The target is L-threonylcarbamoyladenylate synthase from Bacteroidota.

Target sequence: MKSFDEEVLMAAEALRKGKVIVYPTDTIWGLGCDATNSKAVERLFKIKRKKEQNNLIALIDSVSRLEDYLKVVPPIALDLIAFAANPISIVYPGAKNLAKNVMGSDGSVCIRVTSDPFCVALVKRFGKAIASTSANISGESTPLFFAQISEAILKNADHVVGFYQDEVKAPKASSIIKLQSDGQFTIIRS

Starting minibinder sequence: QEEKIRQLQIKLENARKLLPRMLEEVQNNGAFSRGQKEEQKRMLREIYQDFKAKIHRMIAELRRQQ

Computed backbone of the complex, before any changes:
Amino acid sequence: MKSFDEEVLMAAEALRKGKVIVYPTDTIWGLGCDATNSKAVERLFKIKRKKEQNNLIALIDSVSRLEDYLKVVPPIALDLIAFAANPISIVYPGAKNLAKNVMGSDGSVCIRVTSDPFCVALVKRFGKAIASTSANISGESTPLFFAQISEAILKNADHVVGFYQDEVKAPKASSIIKLQSDGQFTIIRS
Amino acid sequence: QEEKIRQLQIKLENARKLLPRMLEEVQNNGAFSRGQKEEQKRMLREIYQDFKAKIHRMIAELRRQQ
């Protein structure tokens, strides 16, 4: 059995090589890849068998990394993140330094600042945002625990994180909030 | 454990102070109809109540471990 640190290193190395990983997230088991690598993102969608390339988030380890991916970081974003009890995903305008297929056609991006220890360590080691979606074939149930992940996902992913495989994830979906460039916000899902 | 509880209490107090400011931002959003403002405020209050409940549960759990 590999240690937490060994699992983080292996997952980070896979991400650097443009590979797709199956990993535990702060919500459910996810499919992840380098958020700056459009080919990796395309491969992620192929594994998921998803015709519409949407519903991705960019996962980052701290609010300080927001400025790497946003032309302007709206000040209210920090308050919203601190306010949320549950994982929060925010749709920001003015994305930068990300693959086009991670961004919306309007230049927006959905970003989640994770507090999950494994995800924090992984993003820190990898050094860039992780493009992330649920680890299920499109149209099938999202996996609360590892055993629910279909063989098709596990077979086609390049690396499967061995840590947390016996844990049951919290079932509540993340909150989604959309930010405007003027600082106004709209709650999409509470 | 006492330090963890104190940090959780600080987080809760900060959220309590922040909620009125966020409600005012919704009220002043000119893109919302009156009905939309009320629905947004309701959702914002729900997010706050979930946060408060989670913090209280975490504090209670830490106190049981003492």
């Amino acid at each position: 059995m590999k240690s937490f640190d060994e699992e983080v290193l292996m997952a980070a190395e896979a991400l650097r090589k443009g590979k797709v990983i199956v990993y535990p997230t702060d919500t459910i088991w996810g499919l992840g890849c380098d958020a700056t690598n459009s080919k990796a993102v395309e491969r992620l969608f192929k594994i998921k068998r998803k015709k519409e390339q949407n519903n991705l988030i960019a996962l980052i380890d701290s609010v300080s990394r927001l400025e790497d991916y946003l032309k302007v970081v709206p000040p209210i974003a920090l308050d919203l993140i601190a306010f949320a009890a549950n994982p929060i995903s925010i749709v920001y305008p003015g994305a930068k330094n990300l693959a086009k297929n991670v961004m919306g056609s309007d230049g927006s991006v959905c970003i989640r600042v994770t507090s999950d220890p494994f995800c924090v360590a992984l993003v820190k080691r990898f050094g860039k945002a992780i493009a992330s979606t649920s680890a299920n074939i499109s149209g099938e149930s999202t996996p609360l625990f590892f055993a629910q992940i279909s063989e098709a996902i596990l077979k086609n992913a390049d690396h499967v994180v061995g840590f947390y495989q016996d844990e049951v994830k919290a079932p509540k979906a993340s909150s989604i909030i959309k930010l405007q460039s003027d600082g106004q916000f709209t709650i999409i899902r509470s | 454990q006492e330090e963890k509880i104190r940090q959780l209490q600080i987080k809760l107090e900060n959220a309590r102070k922040l909620l009125p400011r966020m409600l005012e931002e919704v009220q002043n959003n000119g893109a919302f109809s009156r009905g939309q403002k009320e629905e947004q405020k309701r959702m914002l209050r729900e997010i706050y109540q979930d946060f408060k409940a989670k913090i209280h549960r975490m504090i209670a759990e830490l106190r049981r471990q003492q």

Nothing here is measured in a lab: every structure is predicted, and every effect is judged from the computed interface.

## Gln40Arg

Q: With the starting binder as the reference, is the Gln40Arg mutant worth pursuing?

A: No, it is predicted to bind far worse. Gln40, in the binder's second helix, rests against target Thr186 and Ile187 and hydrogen bonds to the Ile187 backbone. A longer, charged arginine may fit poorly against this strand, but the mutant cannot be placed reliably, so its contacts are unknown.

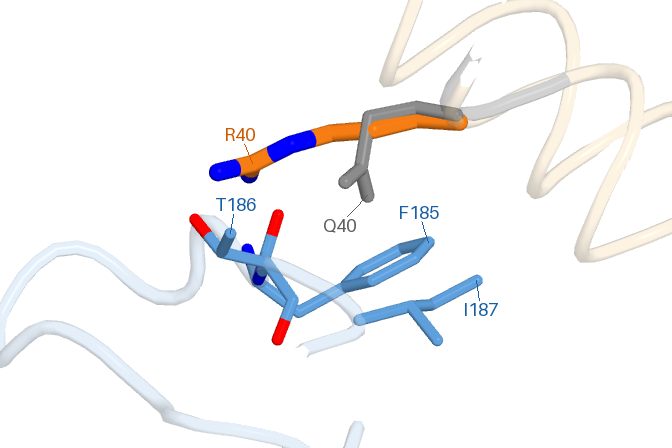
Gln40Arg laid onto the reference pose near target Phe185, Thr186 and Ile187, with the old side chain gray, the new one orange and target residues blue. Each close-up shows one of several predicted models, with close polar atoms joined by dashes; the discussion ignores those that don't recur across predictions.

## Ile47His

Q: How would Ile47His change the binder's engagement with the target?

A: It weakens predicted engagement. Ile47, in the second helix, touches target Phe83, Ile187 and Ser190. A polar histidine ring probably suits that largely greasy patch less well, though no trustworthy pose emerges to confirm it.

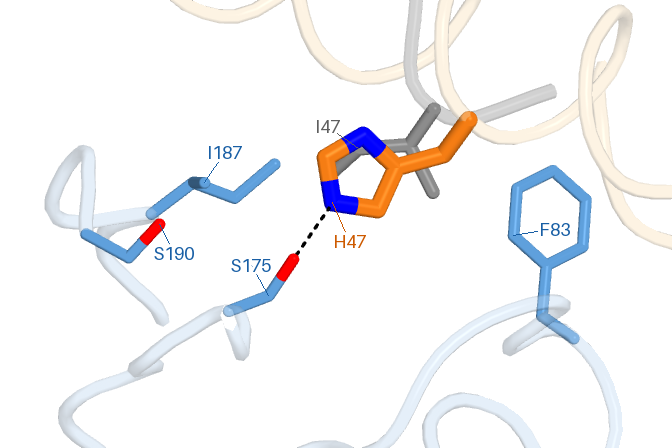
Ile47His near target Phe83, Ile187 and Ser190.

## Met22Phe

Q: Is binding impaired by Met22Phe?

A: Not at all; predicted binding is greatly enhanced, and this mutant becomes the reference. Met22, in the first helix, lies against target Leu80, Phe83 and Phe185. Phenylalanine keeps those partners and also reaches target Ile76 and Asp79, while binder Ile47 picks up target Ala84. The broad ring seems to fill this hydrophobic space between helix and strand more completely.

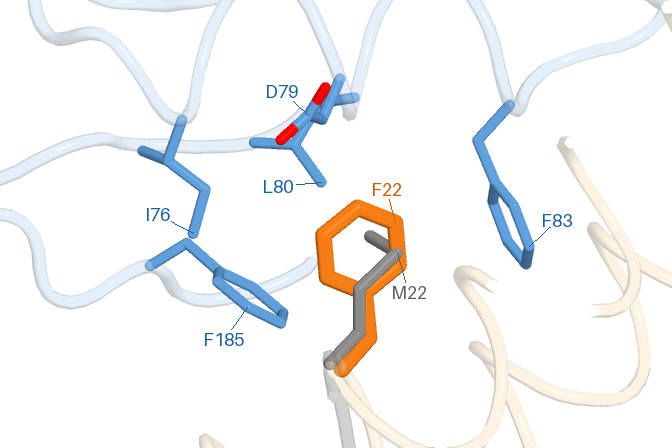
Met22Phe among target Ile76, Asp79, Leu80, Phe83 and Phe185.

## Glu25Ile

Q: Is binding better after Glu25Ile, or not?

A: Better, according to the prediction, so the swap joins the reference. Glu25, in the first helix, holds a charged side chain against target Phe185. Isoleucine touches both Phe185 and neighboring Gln184, and binder Asn29 gains a hydrogen bond to that glutamine. A nonpolar side chain is plausibly better company for the aromatic ring.

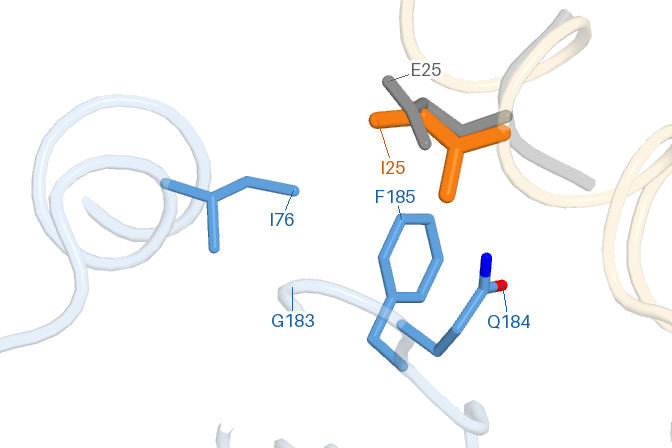
Glu25Ile beside target Gln184 and Phe185.

## Met43Ile

Q: Is Met43Ile likely to harm binding?

A: No, it is predicted to be neutral, and the reference stands. Met43, in the second helix, meets target Ile187 and Ser190; isoleucine reaches only Ile187. Binder Glu46 loses its hydrogen bond to target Ser190, and binder Ile47 loses target Ala84 and Ser190. These contacts apparently count for little.

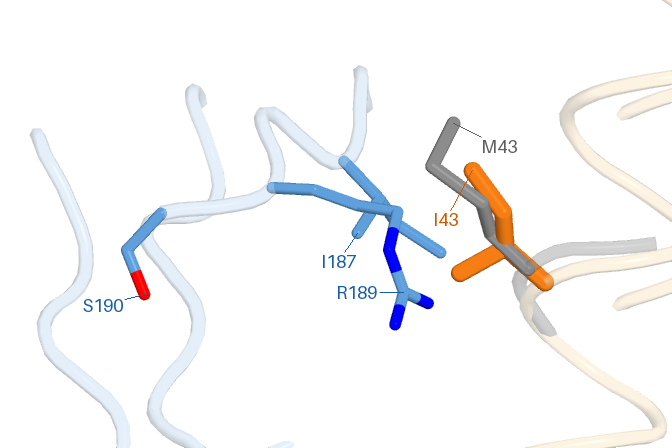
Met43Ile near target Ile187, Arg189 and Ser190.

## Phe22Leu

Q: Is the Phe22Leu mutant worth pursuing for binding?

A: No, its modelled binding is worse, so Phe22 stays. Leucine still touches target Ile76, Leu80, Phe83 and Phe185 but misses Asp79, and binder Ile47 loses target Ala84. With both leucine and methionine trailing phenylalanine, the site appears to reward the ring's size and shape beyond simple greasiness.

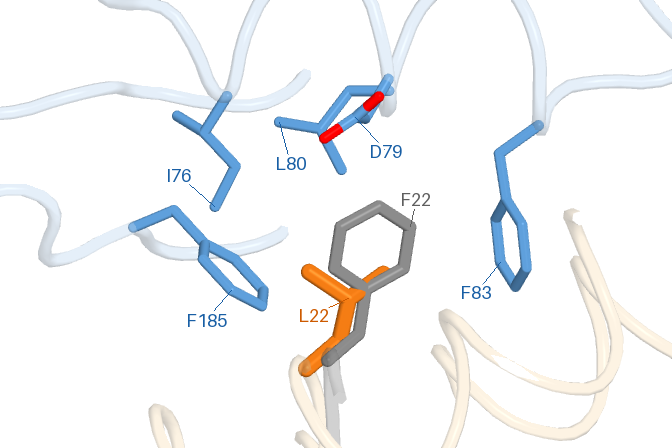
Phe22Leu among target Ile76, Asp79, Leu80, Phe83 and Phe185.

## Met43Val

Q: How would Met43Val change engagement with the target?

A: It leaves computed engagement about the same, and the reference keeps methionine. Valine holds on to target Ile187 but falls short of Ser190. Binder Glu46 gives up its bond to that serine, and binder Ile47 parts from target Ala84 and Ile187. A small hydrophobic side chain seems sufficient here.

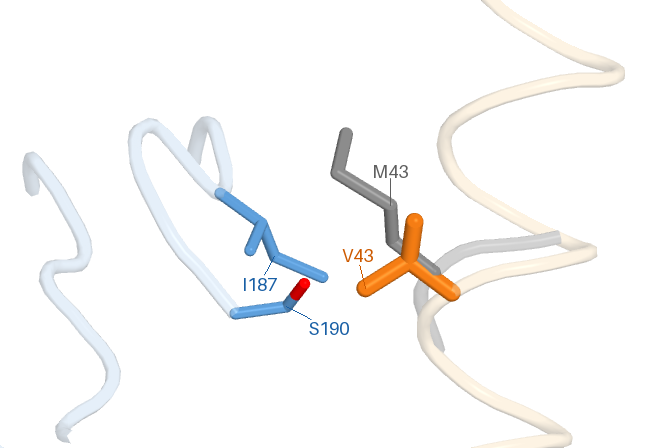
Met43Val beside target Ile187 and Ser190.

## Lys54Met

Q: Is binding impaired by Lys54Met?

A: Yes, the prediction has it impaired, so Lys54 stays. This second-helix lysine lies against Ala85 in a target loop and hydrogen bonds to its backbone. Methionine preserves the touch but cannot donate the bond, which probably explains the drop.

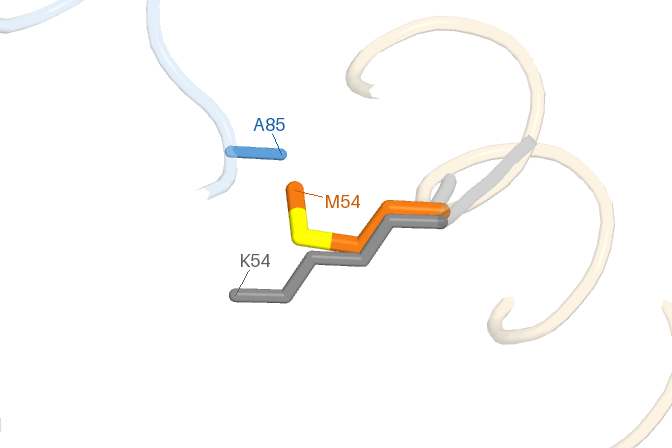
Lys54Met beside target Ala85.

## Asp50Ala

Q: Is binding better after Asp50Ala, or not?

A: Not better; predicted binding is essentially unchanged, and the swap is left behind. Asp50, in the second helix, forms a salt bridge with target Lys172, whereas alanine only grazes target Ala85. The bridge may contribute little, as often happens when water competes for both charges.

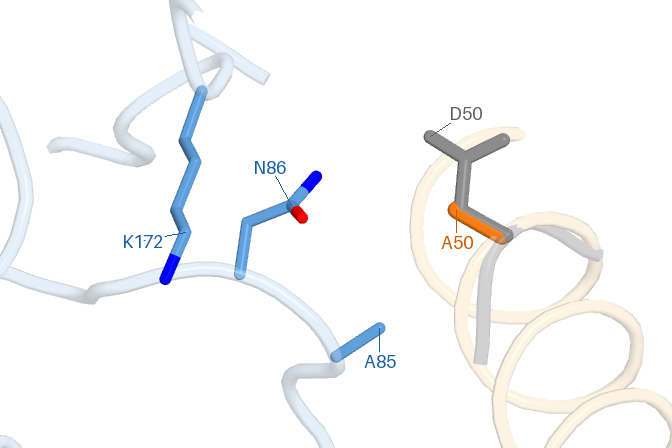
Asp50Ala near target Ala85, Asn86 and Lys172.

## Phe51Lys

Q: Is Phe51Lys likely to be harmful to binding?

A: No, it is predicted to help, and it enters the reference. Phe51, in the second helix, covers target Phe83, Ala84 and Ala85. Lysine still leans on Phe83 and Ala85, and adds hydrogen bonds to the target backbone at Ala82 and Ala84. Its amino group suits backbone carbonyls, which seems to outweigh binder Ala15 losing target Phe83 and binder Ile47 losing target Ile187.

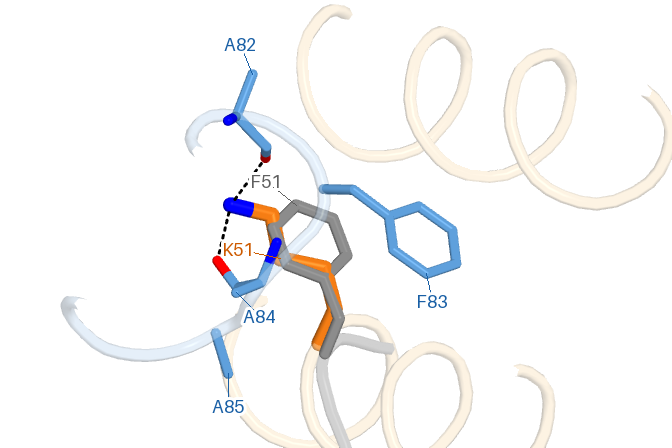
Phe51Lys beside target Ala82, Phe83, Ala84 and Ala85.

## Lys54Gln

Q: Is the Lys54Gln mutant worth pursuing?

A: Not for binding, which is modelled as about the same, so lysine remains. In the current reference, Lys54 hydrogen bonds to target Asn86 as well as the Ala85 backbone. Glutamine drops Asn86 but still touches Ala85 and bonds to its backbone. Set beside the methionine result, this suggests that the backbone bond matters more than the charge.

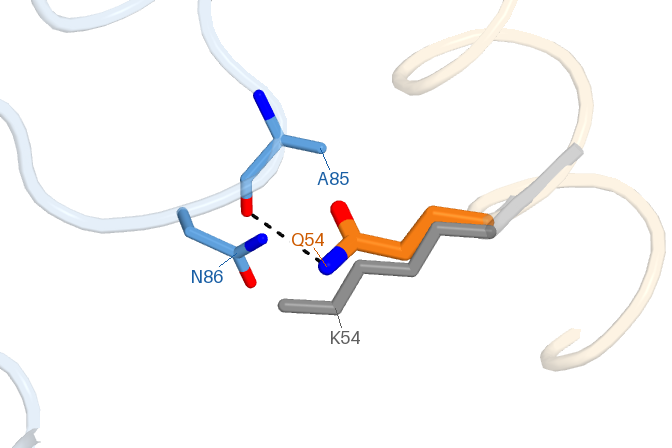
Lys54Gln beside target Ala85 and Asn86.

## Met43Val alongside Lys51

Q: How would Met43Val change engagement now that the binder carries Lys51?

A: Predicted engagement again holds steady, and the reference stands. Valine keeps target Ile187 and loses Ser190. Binder Ile47 loses target Ala84 and Ser190, and binder Lys54 its bond to target Asn86, a further hint that these contacts are dispensable.

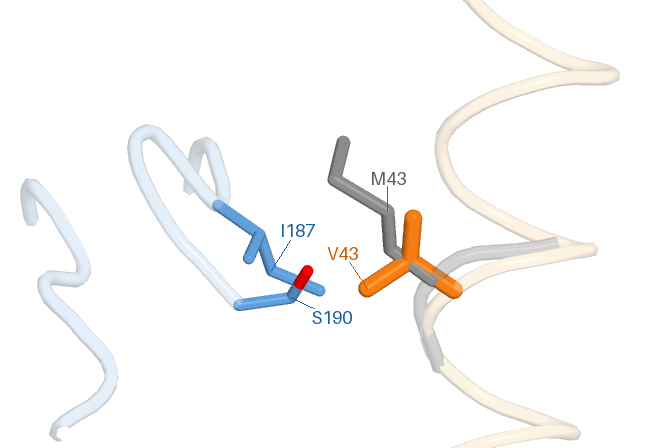
Met43Val near target Ile187 and Ser190.

## Met43Ile alongside Lys51

Q: Is binding impaired by Met43Ile in this reference?

A: No, computed binding is preserved, though the swap is not kept. Isoleucine retains only target Ile187, while binder Glu46 gains a salt bridge to target Arg189. Binder Ile47 slips off target Ala84 and Ser190, and binder Lys54 no longer rests against target Ala85. These changes may cancel, or each may be minor.

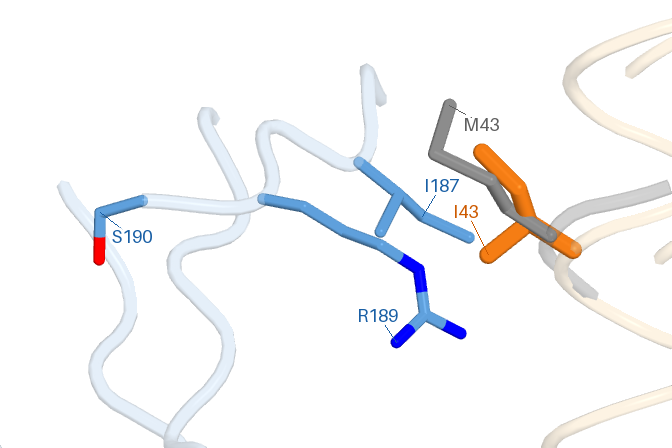
Met43Ile beside target Ile187, Arg189 and Ser190.

## Leu44Tyr

Q: Is binding better after Leu44Tyr, or not?

A: It is predicted to be far worse, so Leu44 stays. This second-helix leucine nestles against Phe185 and Ile187 on the target strand. Tyrosine instead meets target Phe83, Ala84 and Ala85, hydrogen bonding to the Ala85 backbone. Binder Val26, Gln40 and Met43 lose their packing against target Phe185, Ile187 and Ser190, respectively. The ring is probably too bulky for leucine's niche and shifts the binder out of register.

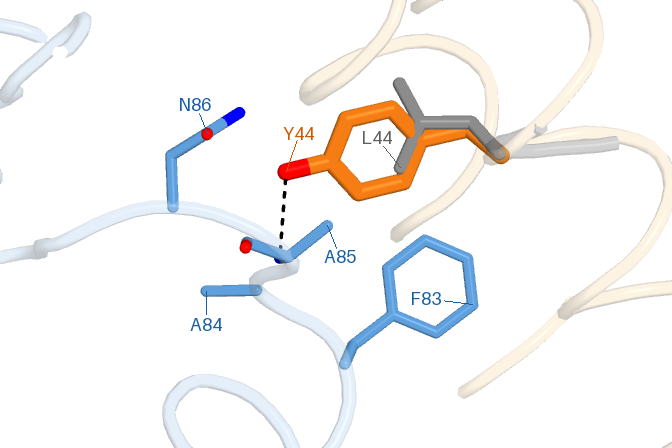
Leu44Tyr, with the old binder laid onto the new pose, near target Phe83, Ala84, Ala85 and Asn86.

## Gln40Val

Q: Is Gln40Val likely to harm binding?

A: Yes, it is expected to be harmful, and Gln40 stays. Valine touches target Ile187 but loses Thr186 and the hydrogen bond to the Ile187 backbone. Binder Met43 and Ile47 also lose target Ser190, and binder Lys54 its bond to target Asn86. Since arginine fares poorly too, this spot seems to need glutamine's particular combination of reach and hydrogen bonding.

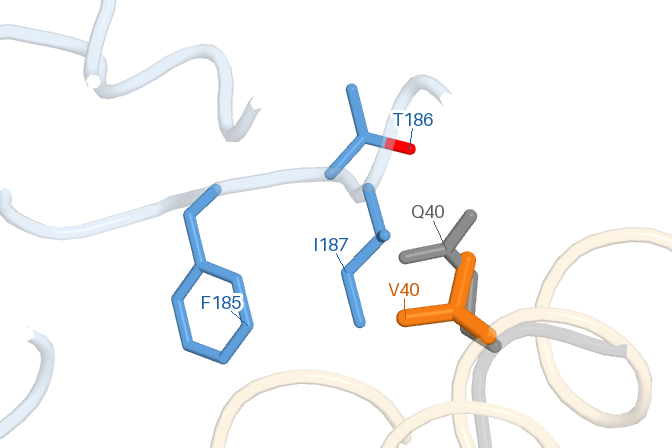
Gln40Val beside target Phe185, Thr186 and Ile187.

## What the target wants

The best design in the series carries Met22Phe, Glu25Ile and Phe51Lys, and is predicted to bind far better than the start, with a confidently modelled interface.

Its sequence: QEEKIRQLQIKLENARKLLPRFLEIVQNNGAFSRGQKEEQKRMLREIYQDKKAKIHRMIAELRRQQ

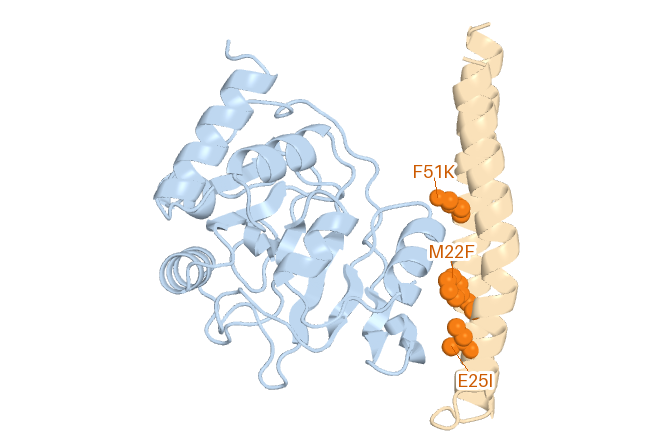
The whole final complex, with the target pale blue, the binder pale orange and the side chains that differ from the start as orange spheres.

The predictions favor a closely fitted hydrophobic center over target Leu80, Phe83, Phe185 and Ile187. On the binder, that means an aromatic ring at position 22, a nonpolar side chain at 25, leucine at 44 and isoleucine at 47. Around that center, they favor side chains that hydrogen bond to the target's backbone: binder Gln40 to Ile187, Lys51 to Ala82 and Ala84, and lysine or glutamine at 54 to Ala85.

Binder position 43 accepts methionine, isoleucine or valine, and the salt bridge from position 50 appears optional. The predictions argue against a smaller side chain at 22, tyrosine's bulk at 44, histidine at 47, arginine at 40, and swaps that give up the backbone hydrogen bonds from 40, 51 or 54.